Tuning a minibinder against a thioredoxin domain

The target was a thioredoxin domain-containing protein from Comamonadaceae, possibly one domain of a longer chain. Its binding site was made largely of loops, where exposed aromatic side chains sat among acidic ones.

Target sequence: MANASAIEPTVRVVCLCASWCGVCRDFVSQYQETMRATPSVVFDWYDIEDDVERLGDVDVESFPCILIGVQGEPVFFGPITPNRGSLELLIQRAPNMTPLPQSQVDRDRLETILRIK

Starting binder, 92 residues: PSIQRMAYVSRKEVHRRGSGPLREFHRELLFRASDSPAVQRVVAALYRLQERSPDAFLRALEGLYRAVVAAGGRVSDEELEREGAYYVRQAQ

Folding the sequences together gives this model.
Amino acid sequence: MANASAIEPTVRVVCLCASWCGVCRDFVSQYQETMRATPSVVFDWYDIEDDVERLGDVDVESFPCILIGVQGEPVFFGPITPNRGSLELLIQRAPNMTPLPQSQVDRDRLETILRIK
Amino acid sequence: PSIQRMAYVSRKEVHRRGSGPLREFHRELLFRASDSPAVQRVVAALYRLQERSPDAFLRALEGLYRAVVAAGGRVSDEELEREGAYYVRQAQ
């Protein structure tokens, strides 16, 4: 294992969506294209109903809802404009974002989601 | 609240209090609404009802579900809109 890899933060992107939501269905291709363009980033996609046992009680404002972790710490949780450009910009900024506060009520849940294998 | 937020909140209510068949009916209703203005109007009326009374929302949704089952499980978007309007009024 090269020591140089320890300098690059691990970025993980999780999309929370629902199959009954048309915006989510339309976003899939944009998400896949972003994933192909950023191979250094780990991407996951969960359905808030089908994957409820893994996700737990997460509160979603609207779709698509994006969770981003850096080195396992949540730095962003919320809805985005459903296109590749918006997602790429957020990923680009993620290493420089301040982690969500430790006092945030849902933070433990978000950390759990970021650990799903 | 946004339409997607209201959809999400209504899904949680139906998952908590509704039968399995009612949950599936509601899921399919939302799926149809994404491409159908008539079905979207039914969904919007249900959301307005839910803002006032989650109990009324469930009564209306259950009534609509049972009407669709009685009609053979499949109705046109226009019929769904007419039935939806009726059950929303009855639940108020």
């Amino acid at each position: 294992m090269a020591n140089a890899s320890a300098i690059e933060p691990t970025v993980r992107v999780v999309c929370l969506c629902a199959s009954w939501c048309g915006v989510c269905r339309d976003f899939v291709s944009q998400y896949q294209e972003t994933m192909r363009a950023t191979p250094s980033v780990v991407f996951d996609w969960y359905d808030i109903e089908d994957d409820v046992e893994r996700l737990g009680d997460v509160d979603v404002e609207s779709f698509p809802c994006i969770l981003i972790g850096v080195q396992g710490e949540p730095v962003f949780f919320g809805p985005i404009t459903p296109n590749r450009g918006s997602l790429e910009l957020l990923i680009q900024r993620a290493p420089n974002m301040t982690p969500l506060p430790q006092s945030q009520v849902d933070r433990d849940r978000l950390e759990t989601i970021l650990r799903i294998k | 609240p946004s339409i997607q937020r209201m959809a999400y909140v209504s899904r949680k209510e139906v998952h908590r209090r509704g039968s399995g068949p009612l949950r599936e009916f509601h899921r399919e209703l939302l799926f149809r609404a994404s491409d159908s203005p008539a079905v979207q109007r039914v969904v919007a009326a249900l959301y307005r009802l839910q803002e006032r009374s989650p109990d009324a929302f469930l009564r209306a949704l259950e009534g609509l579900y049972r009407a669709v089952v009685a009609a053979g499980g499949r109705v046109s978007d226009e019929e769904l809109e007419r039935e939806g309007a009726y059950y929303v009024r009855q639940a108020q």

The binder's first helix lay along the target's Asp57 to Phe63 stretch and reached Ile48, Glu49 and Trp20, while its second helix met Ser19, Trp20 and Arg25. Every structure and change in binding described here came from a computer model, and none was measured. Each step was made from, and compared with, the best design so far, called the parent.

1. The first step combined R27K, F31Y and Q50F. Binder Arg27 had hydrogen-bonded to the target's Ser19 and rested on Trp20, binder Phe31 had leaned on target Arg25, and binder Gln50 had no lasting contact. The variant ranked higher and became the parent. Lys27 kept only the Trp20 contact, Tyr31 touched both Trp20 and Arg25, and Phe50 stayed off the interface. Extra aromatic packing may have helped, though no substitution could be credited alone.

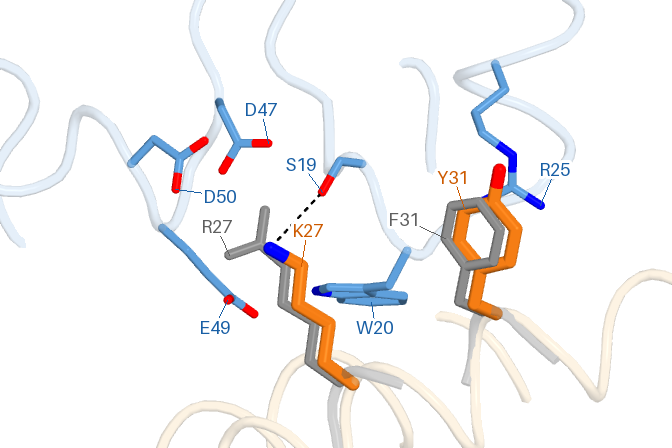
R27K and F31Y near target Ser19, Trp20 and Arg25, with old side chains gray, new ones orange and target residues blue. The close-ups each come from a single predicted structure, whose polar contacts are dashed; only those that persist from model to model count as bonds in the text.

2. Next came R5A, A7G and Y31S. Binder Arg5 had formed salt bridges with the target's Asp59 and Glu61 and a hydrogen bond to the Val60 backbone. Binder Ala7 and Tyr31 had both touched target Trp20. This design ranked far lower, and the model could not place it confidently. Shrinking all three side chains probably removed too much charge pairing and packing.

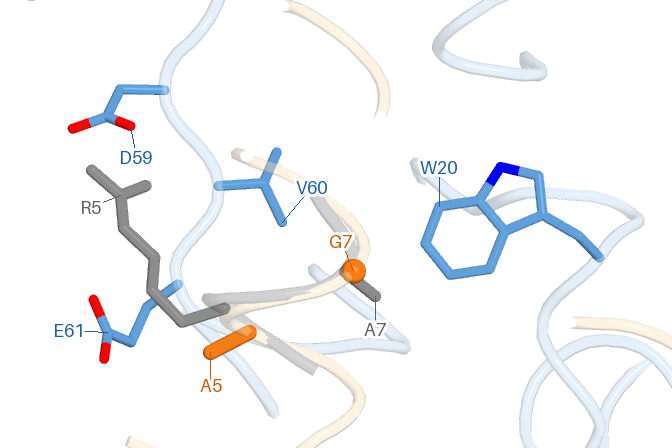
R5A and A7G overlaid on the parent's pose, beside target Trp20, Asp59 and Glu61.

3. R11F, H15R and Y31P were tried together. Binder Arg11 had lain against target Trp20 and paired with Glu49, which binder His15 also hydrogen-bonded. Tyr31 had covered the target's Trp20 and Arg25. Predicted binding was much worse, with no reliable pose. Proline lacks the backbone NH that a helix needs, making it a plausible but unproven culprit.

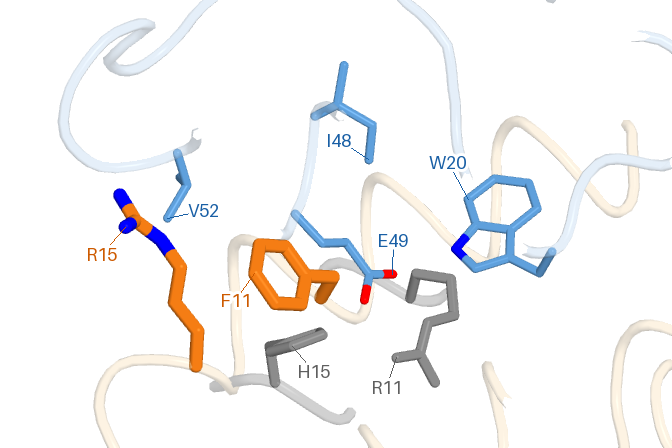
R11F and H15R near target Trp20, Ile48, Glu49 and Val52.

4. This step made R5W, Y8F and Y31S. Binder Tyr8 had nestled against the target's Ile48, Asp59 and Val60 and hydrogen-bonded to the Val58 backbone. Arg5 had held the target's Asp59 and Glu61, and Tyr31 its Trp20 and Arg25. The design ranked far worse and found no convincing placement. Losing a charge, a hydroxyl and a ring at once left several possible causes.

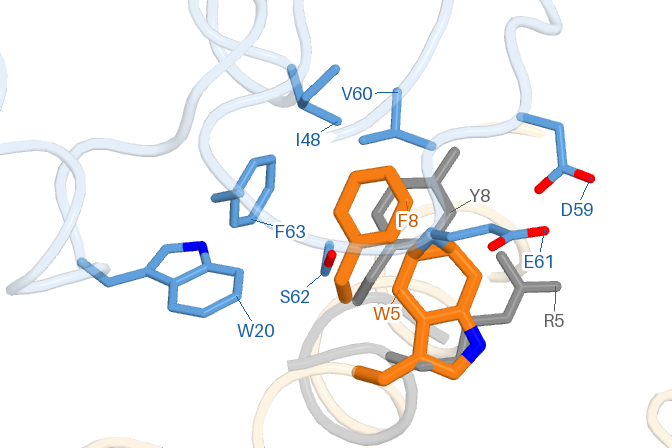
Y8F and R5W beside target Ile48, Asp59, Val60 and Glu61.

5. Q4P changed a binder glutamine that had touched the target's Ser62 and Phe63 and hydrogen-bonded to the Phe63 backbone. The variant was predicted to bind worse. Pro4 made no persistent contact, probably because its short ring had neither glutamine's reach nor its amide.

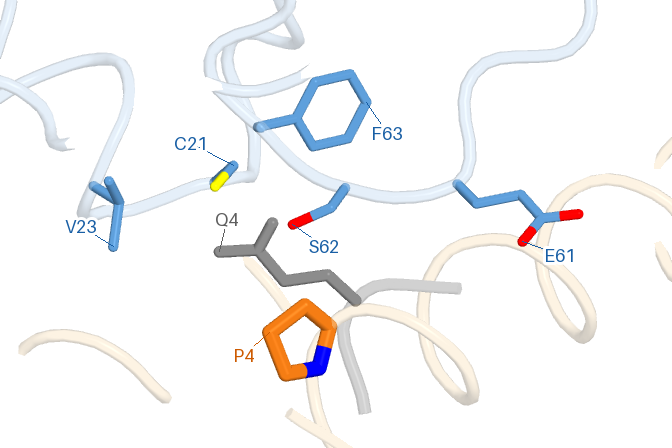
Q4P near target Glu61, Ser62 and Phe63.

6. R11F, Y31F and A71R came next. Binder Arg11 had contacted the target's Trp20 and Glu49, Tyr31 its Trp20 and Arg25, and Ala71 nothing consistently. The combination ranked better and was carried forward. Phe11 settled against the target's Ile48, Glu49 and Val52, Phe31 lay on Ser19 and Trp20, and Arg71 stayed clear.

Nearby, binder His15 moved from target Glu49 to Val52 and Glu53, binder Arg23 gained a hydrogen bond to the Glu49 backbone, and binder Lys27 left Trp20. Covering a hydrophobic patch may have outweighed the lost salt bridge, although Phe11 was not tested alone. Its presence here suggested that step 3 had suffered from its other substitutions.

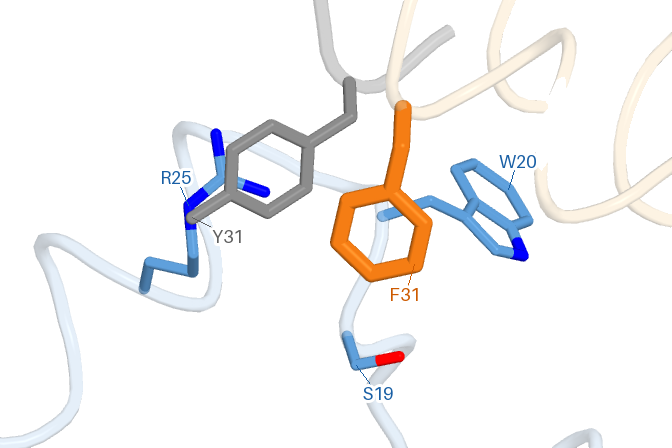
Y31F beside target Ser19, Trp20 and Arg25.

7. Y8M, L30E and F31L altered the binder tyrosine lying on the target's Ile48, Asp59, Val60 and Phe63, along with two residues touching its Trp20. The result ranked far below the parent, with no dependable pose. Removing two rings and putting a charge beside the tryptophan may have disturbed both patches.

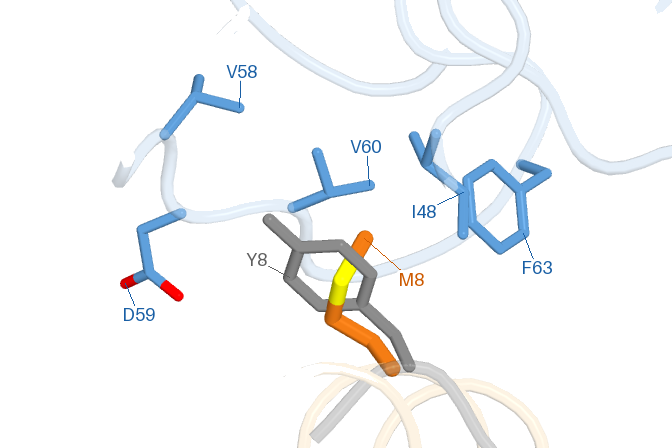
Y8M overlaid on the parent's pose, near target Ile48, Val58, Val60 and Phe63.

8. R5F replaced only the binder arginine that bridged the target's Asp59 and Glu61 and bonded to the Val60 backbone. The variant was predicted to bind much worse, and its position on the target became uncertain. Phenylalanine offers neither charge nor side-chain hydrogen bonds, so this acidic loop appeared to need more than bulk.

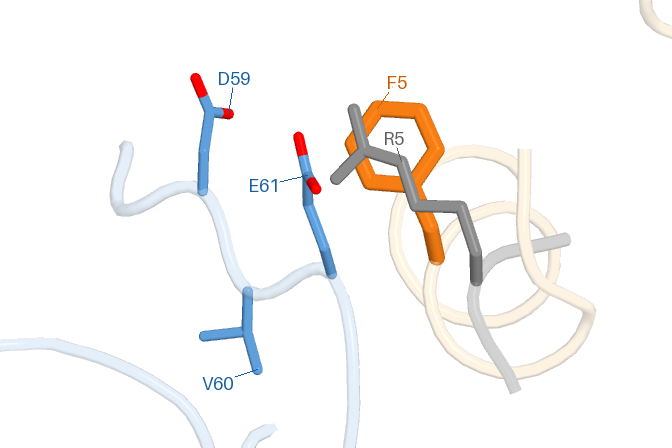
R5F beside target Asp59, Val60 and Glu61.

9. F11W enlarged the binder ring resting on the target's Ile48, Glu49 and Val52. It ranked far lower. Trp11 kept those contacts and added target Trp20, but three neighboring links vanished: binder His15 to target Glu53, Arg23 to the Glu49 backbone, and Lys27 to Asp50. Binder Glu24 also came close to the like-charged target Glu49. The larger ring seemed to gain packing at its polar neighbors' expense.

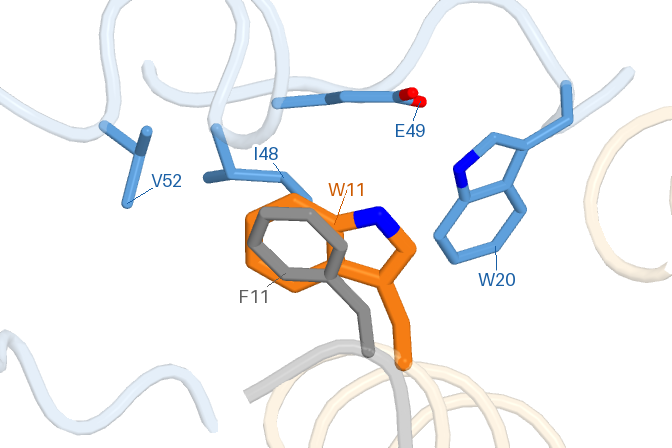
F11W among target Trp20, Ile48, Glu49 and Val52.

10. K27R restored the binder's original residue where lysine had by now formed salt bridges with the target's Glu49 and Asp50. This design ranked higher, becoming the new parent. Arg27 gave up Asp50 but held Glu49 and hydrogen-bonded to target Ser19, while binder Lys12 gained a bond to the target's Gly56 backbone. Arginine's broad guanidinium group probably suited a spot where it could link two target loops.

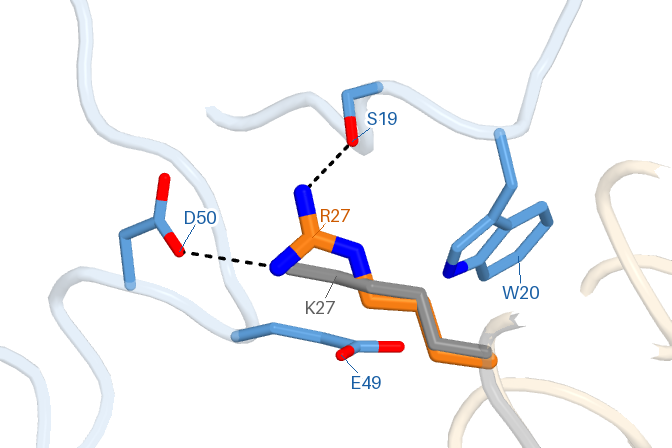
K27R near target Ser19, Trp20, Glu49 and Asp50.

11. L30K swapped a binder leucine that had leaned on target Trp20. The ranking was essentially unchanged, so the parent stayed. Lys30 still touched Trp20, presumably through its hydrocarbon stem, and added a salt bridge to target Glu49, while binder Lys12 lost its bond to Gly56. The gain and loss may have cancelled.

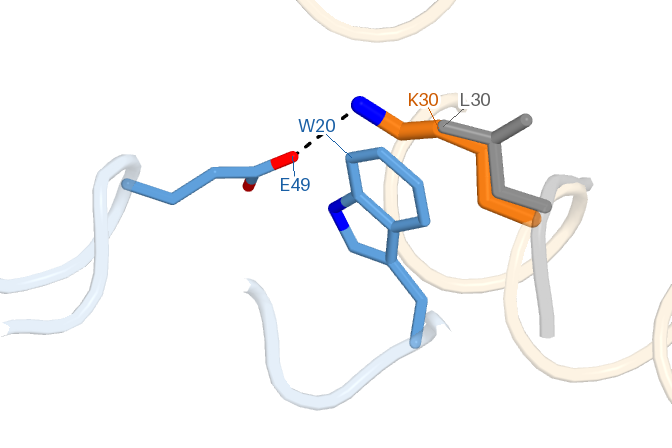
L30K beside target Trp20 and Glu49.

12. Q4M, R5E and L30F were combined. Binder Gln4 had engaged the target's Ser62 and Phe63, Arg5 its Asp59 to Glu61 stretch, and Leu30 its Trp20. The variant ranked much worse and could not be docked with confidence. A glutamate facing two target acids would be expected to repel them, though the other changes may have contributed.

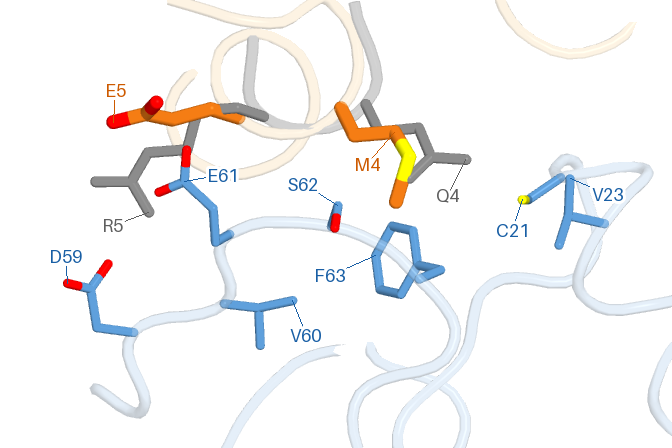
Q4M and R5E overlaid on the parent's pose, along target Asp59 to Phe63.

13. Another trio was Q4A, R27E and L30F. Binder Gln4 had bonded to the target's Phe63 backbone, Arg27 had linked its Ser19 and Glu49, and Leu30 had touched its Trp20. Predicted binding was far worse, and no trustworthy pose emerged. Charge reversal beside Glu49 was a likely cause, perhaps compounded by removing the glutamine's amide.

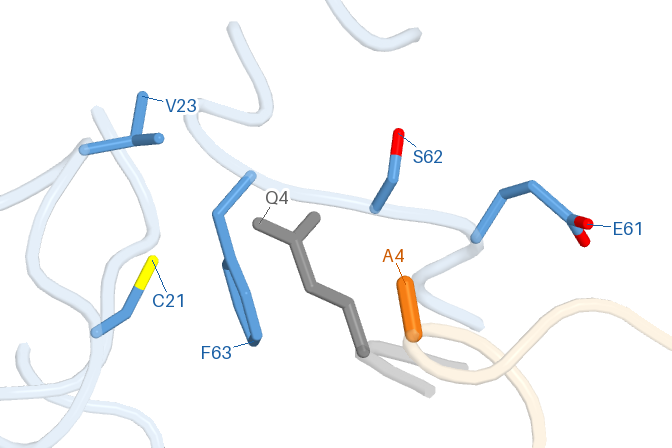
Q4A overlaid on the parent's pose, near target Ser62 and Phe63.

14. Y8H exchanged the binder tyrosine that touched the target's Ile48, Asp59 and Val60 and bonded to the Val58 backbone. It ranked well below the parent, a large drop. His8 still lay against Ile48, Val58 and Val60, but without that hydrogen bond. Binder Ser2 and Lys12 found new backbone partners, while binder Arg5 lost its bond to Val60, Phe11 left Ile48 and Lys12 let go of Gly56. Tyrosine's length and hydroxyl probably helped seat the whole helix.

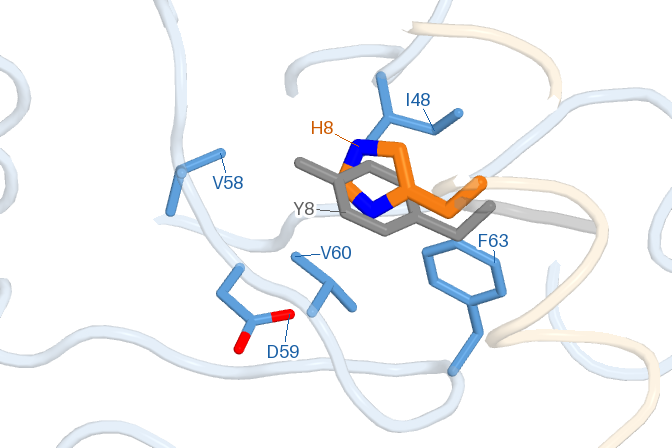
Y8H among target Ile48, Val58, Asp59 and Val60.

15. F11W, R27E and L30I were made together. Binder Phe11 had covered the target's Ile48, Glu49 and Val52, Arg27 had held its Ser19 and Glu49, and Leu30 had met its Trp20. The design ranked far worse, without a credible pose. Trp11 had already been costly alone, and an acid near Glu49 probably added to the damage.

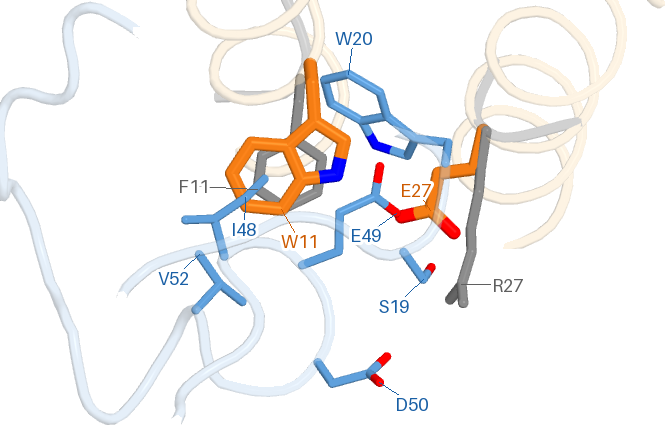
F11W and R27E overlaid on the parent's pose, near target Ser19, Ile48, Glu49 and Val52.

16. A7Y, R23I and F31N changed binder residues that had touched target Trp20, the Glu49 backbone, and Ser19 with Trp20, respectively. This variant was predicted to bind far worse, and its placement was unresolved. Tyrosine may have crowded Trp20, while the other substitutions removed a hydrogen-bond donor and an aromatic face.

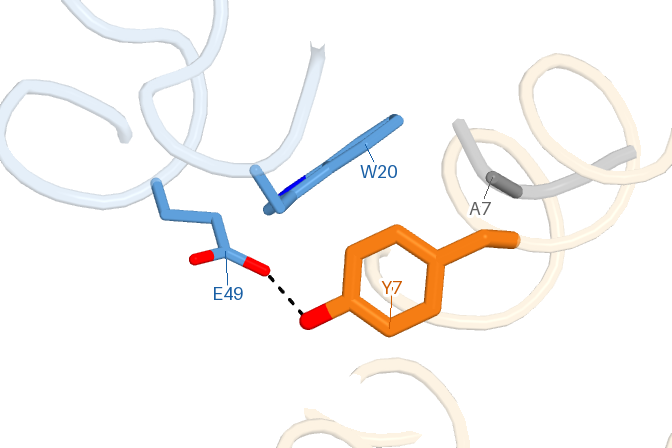
A7Y beside target Trp20 and Glu49.

17. F11Y, R23Y and R27A all fell around target Glu49, which binder Phe11 had rested on, Arg23 had hydrogen-bonded and Arg27 had salt-bridged. The ranking was much lower, with no settled pose. Taking two positive charges away from an acidic loop offered a likely explanation, and the effect of Tyr11 could not be separated.

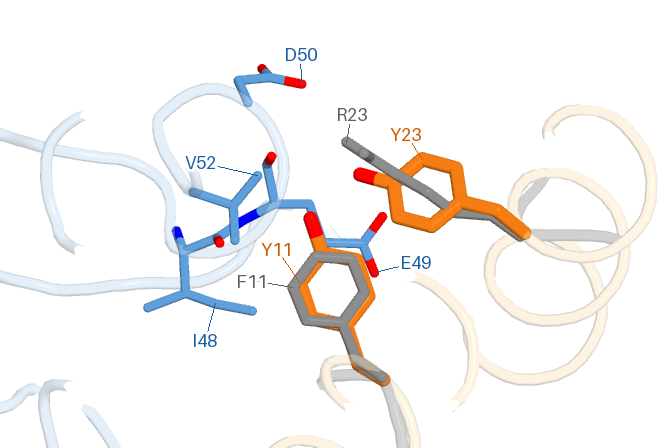
F11Y and R23Y overlaid on the parent's pose, near target Ile48, Glu49, Asp50 and Val52.

18. R23S shortened the binder arginine whose only steady contact was a hydrogen bond to the target's Glu49 backbone. It ranked far lower. Ser23 no longer reached the target with any consistency. One bond hardly explained so large a drop, so attraction to the acidic loop may also have mattered.

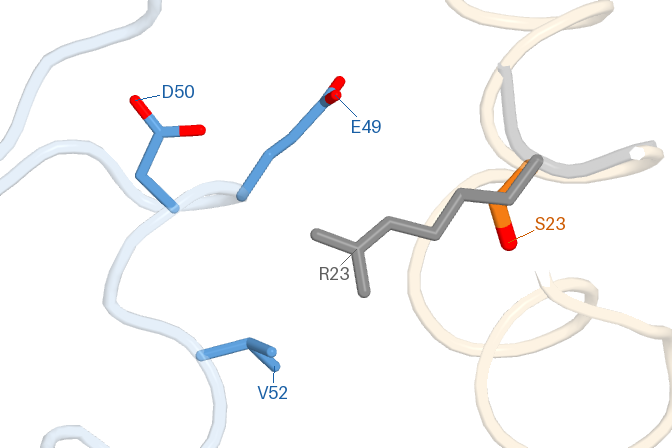
R23S near target Glu49, Asp50 and Val52.

19. R5F, A7S and R23V replaced binder residues that had contacted the target's Asp59 to Glu61 stretch, Trp20 and the Glu49 backbone, respectively. The variant ranked far worse and lacked a reliable pose. That fitted the earlier losses on removing either arginine alone, and revealed little about Ser7.

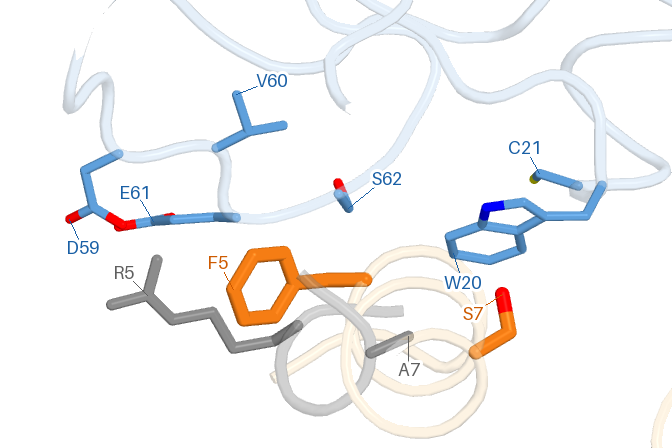
R5F and A7S near target Trp20, Asp59, Val60 and Glu61.

The best design was the one from step 10, which ranked far better than the start and had a confidently predicted interface. Because positions 27 and 31 had reverted, it differed only by R11F, Q50F and A71R, and of these only Phe11 touched the target.

Final sequence: PSIQRMAYVSFKEVHRRGSGPLREFHRELLFRASDSPAVQRVVAALYRLFERSPDAFLRALEGLYRAVVARGGRVSDEELEREGAYYVRQAQ

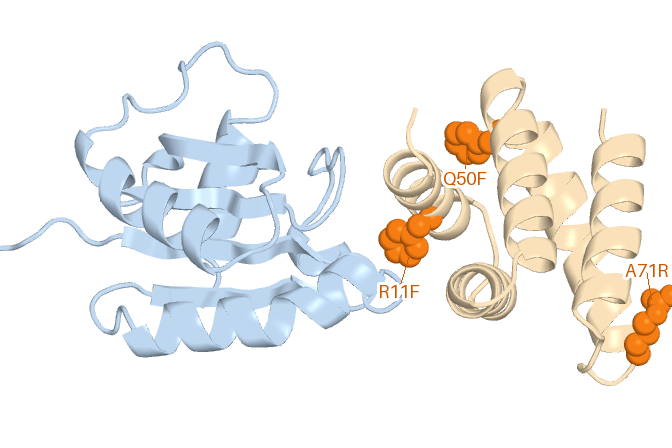
The final complex, with the target pale blue, the binder pale orange and side chains that differ from the start as orange spheres.

Overall, the predictions favored a binder that met the target's acidic loops with arginines: Arg5 at Asp59 and Glu61, Arg23 at the Glu49 backbone, and Arg27 between Ser19 and Glu49. They also favored hydrogen bonds to the target's backbone, from Gln4 to Phe63 and Tyr8 to Val58, and a phenylalanine-sized ring at position 11 over the target's Ile48 and Val52. Binder Ala7, Leu30 and Phe31 flanked target Trp20, and Lys12 and His15 added polar contacts, but of these only position 30 was tested alone, where lysine did about as well as leucine.

The predictions argued against removing those arginines, and against proline at binder position 4, histidine at 8 or tryptophan at 11. Acids facing the target's acidic loops also looked best avoided, though they were tried only in combination.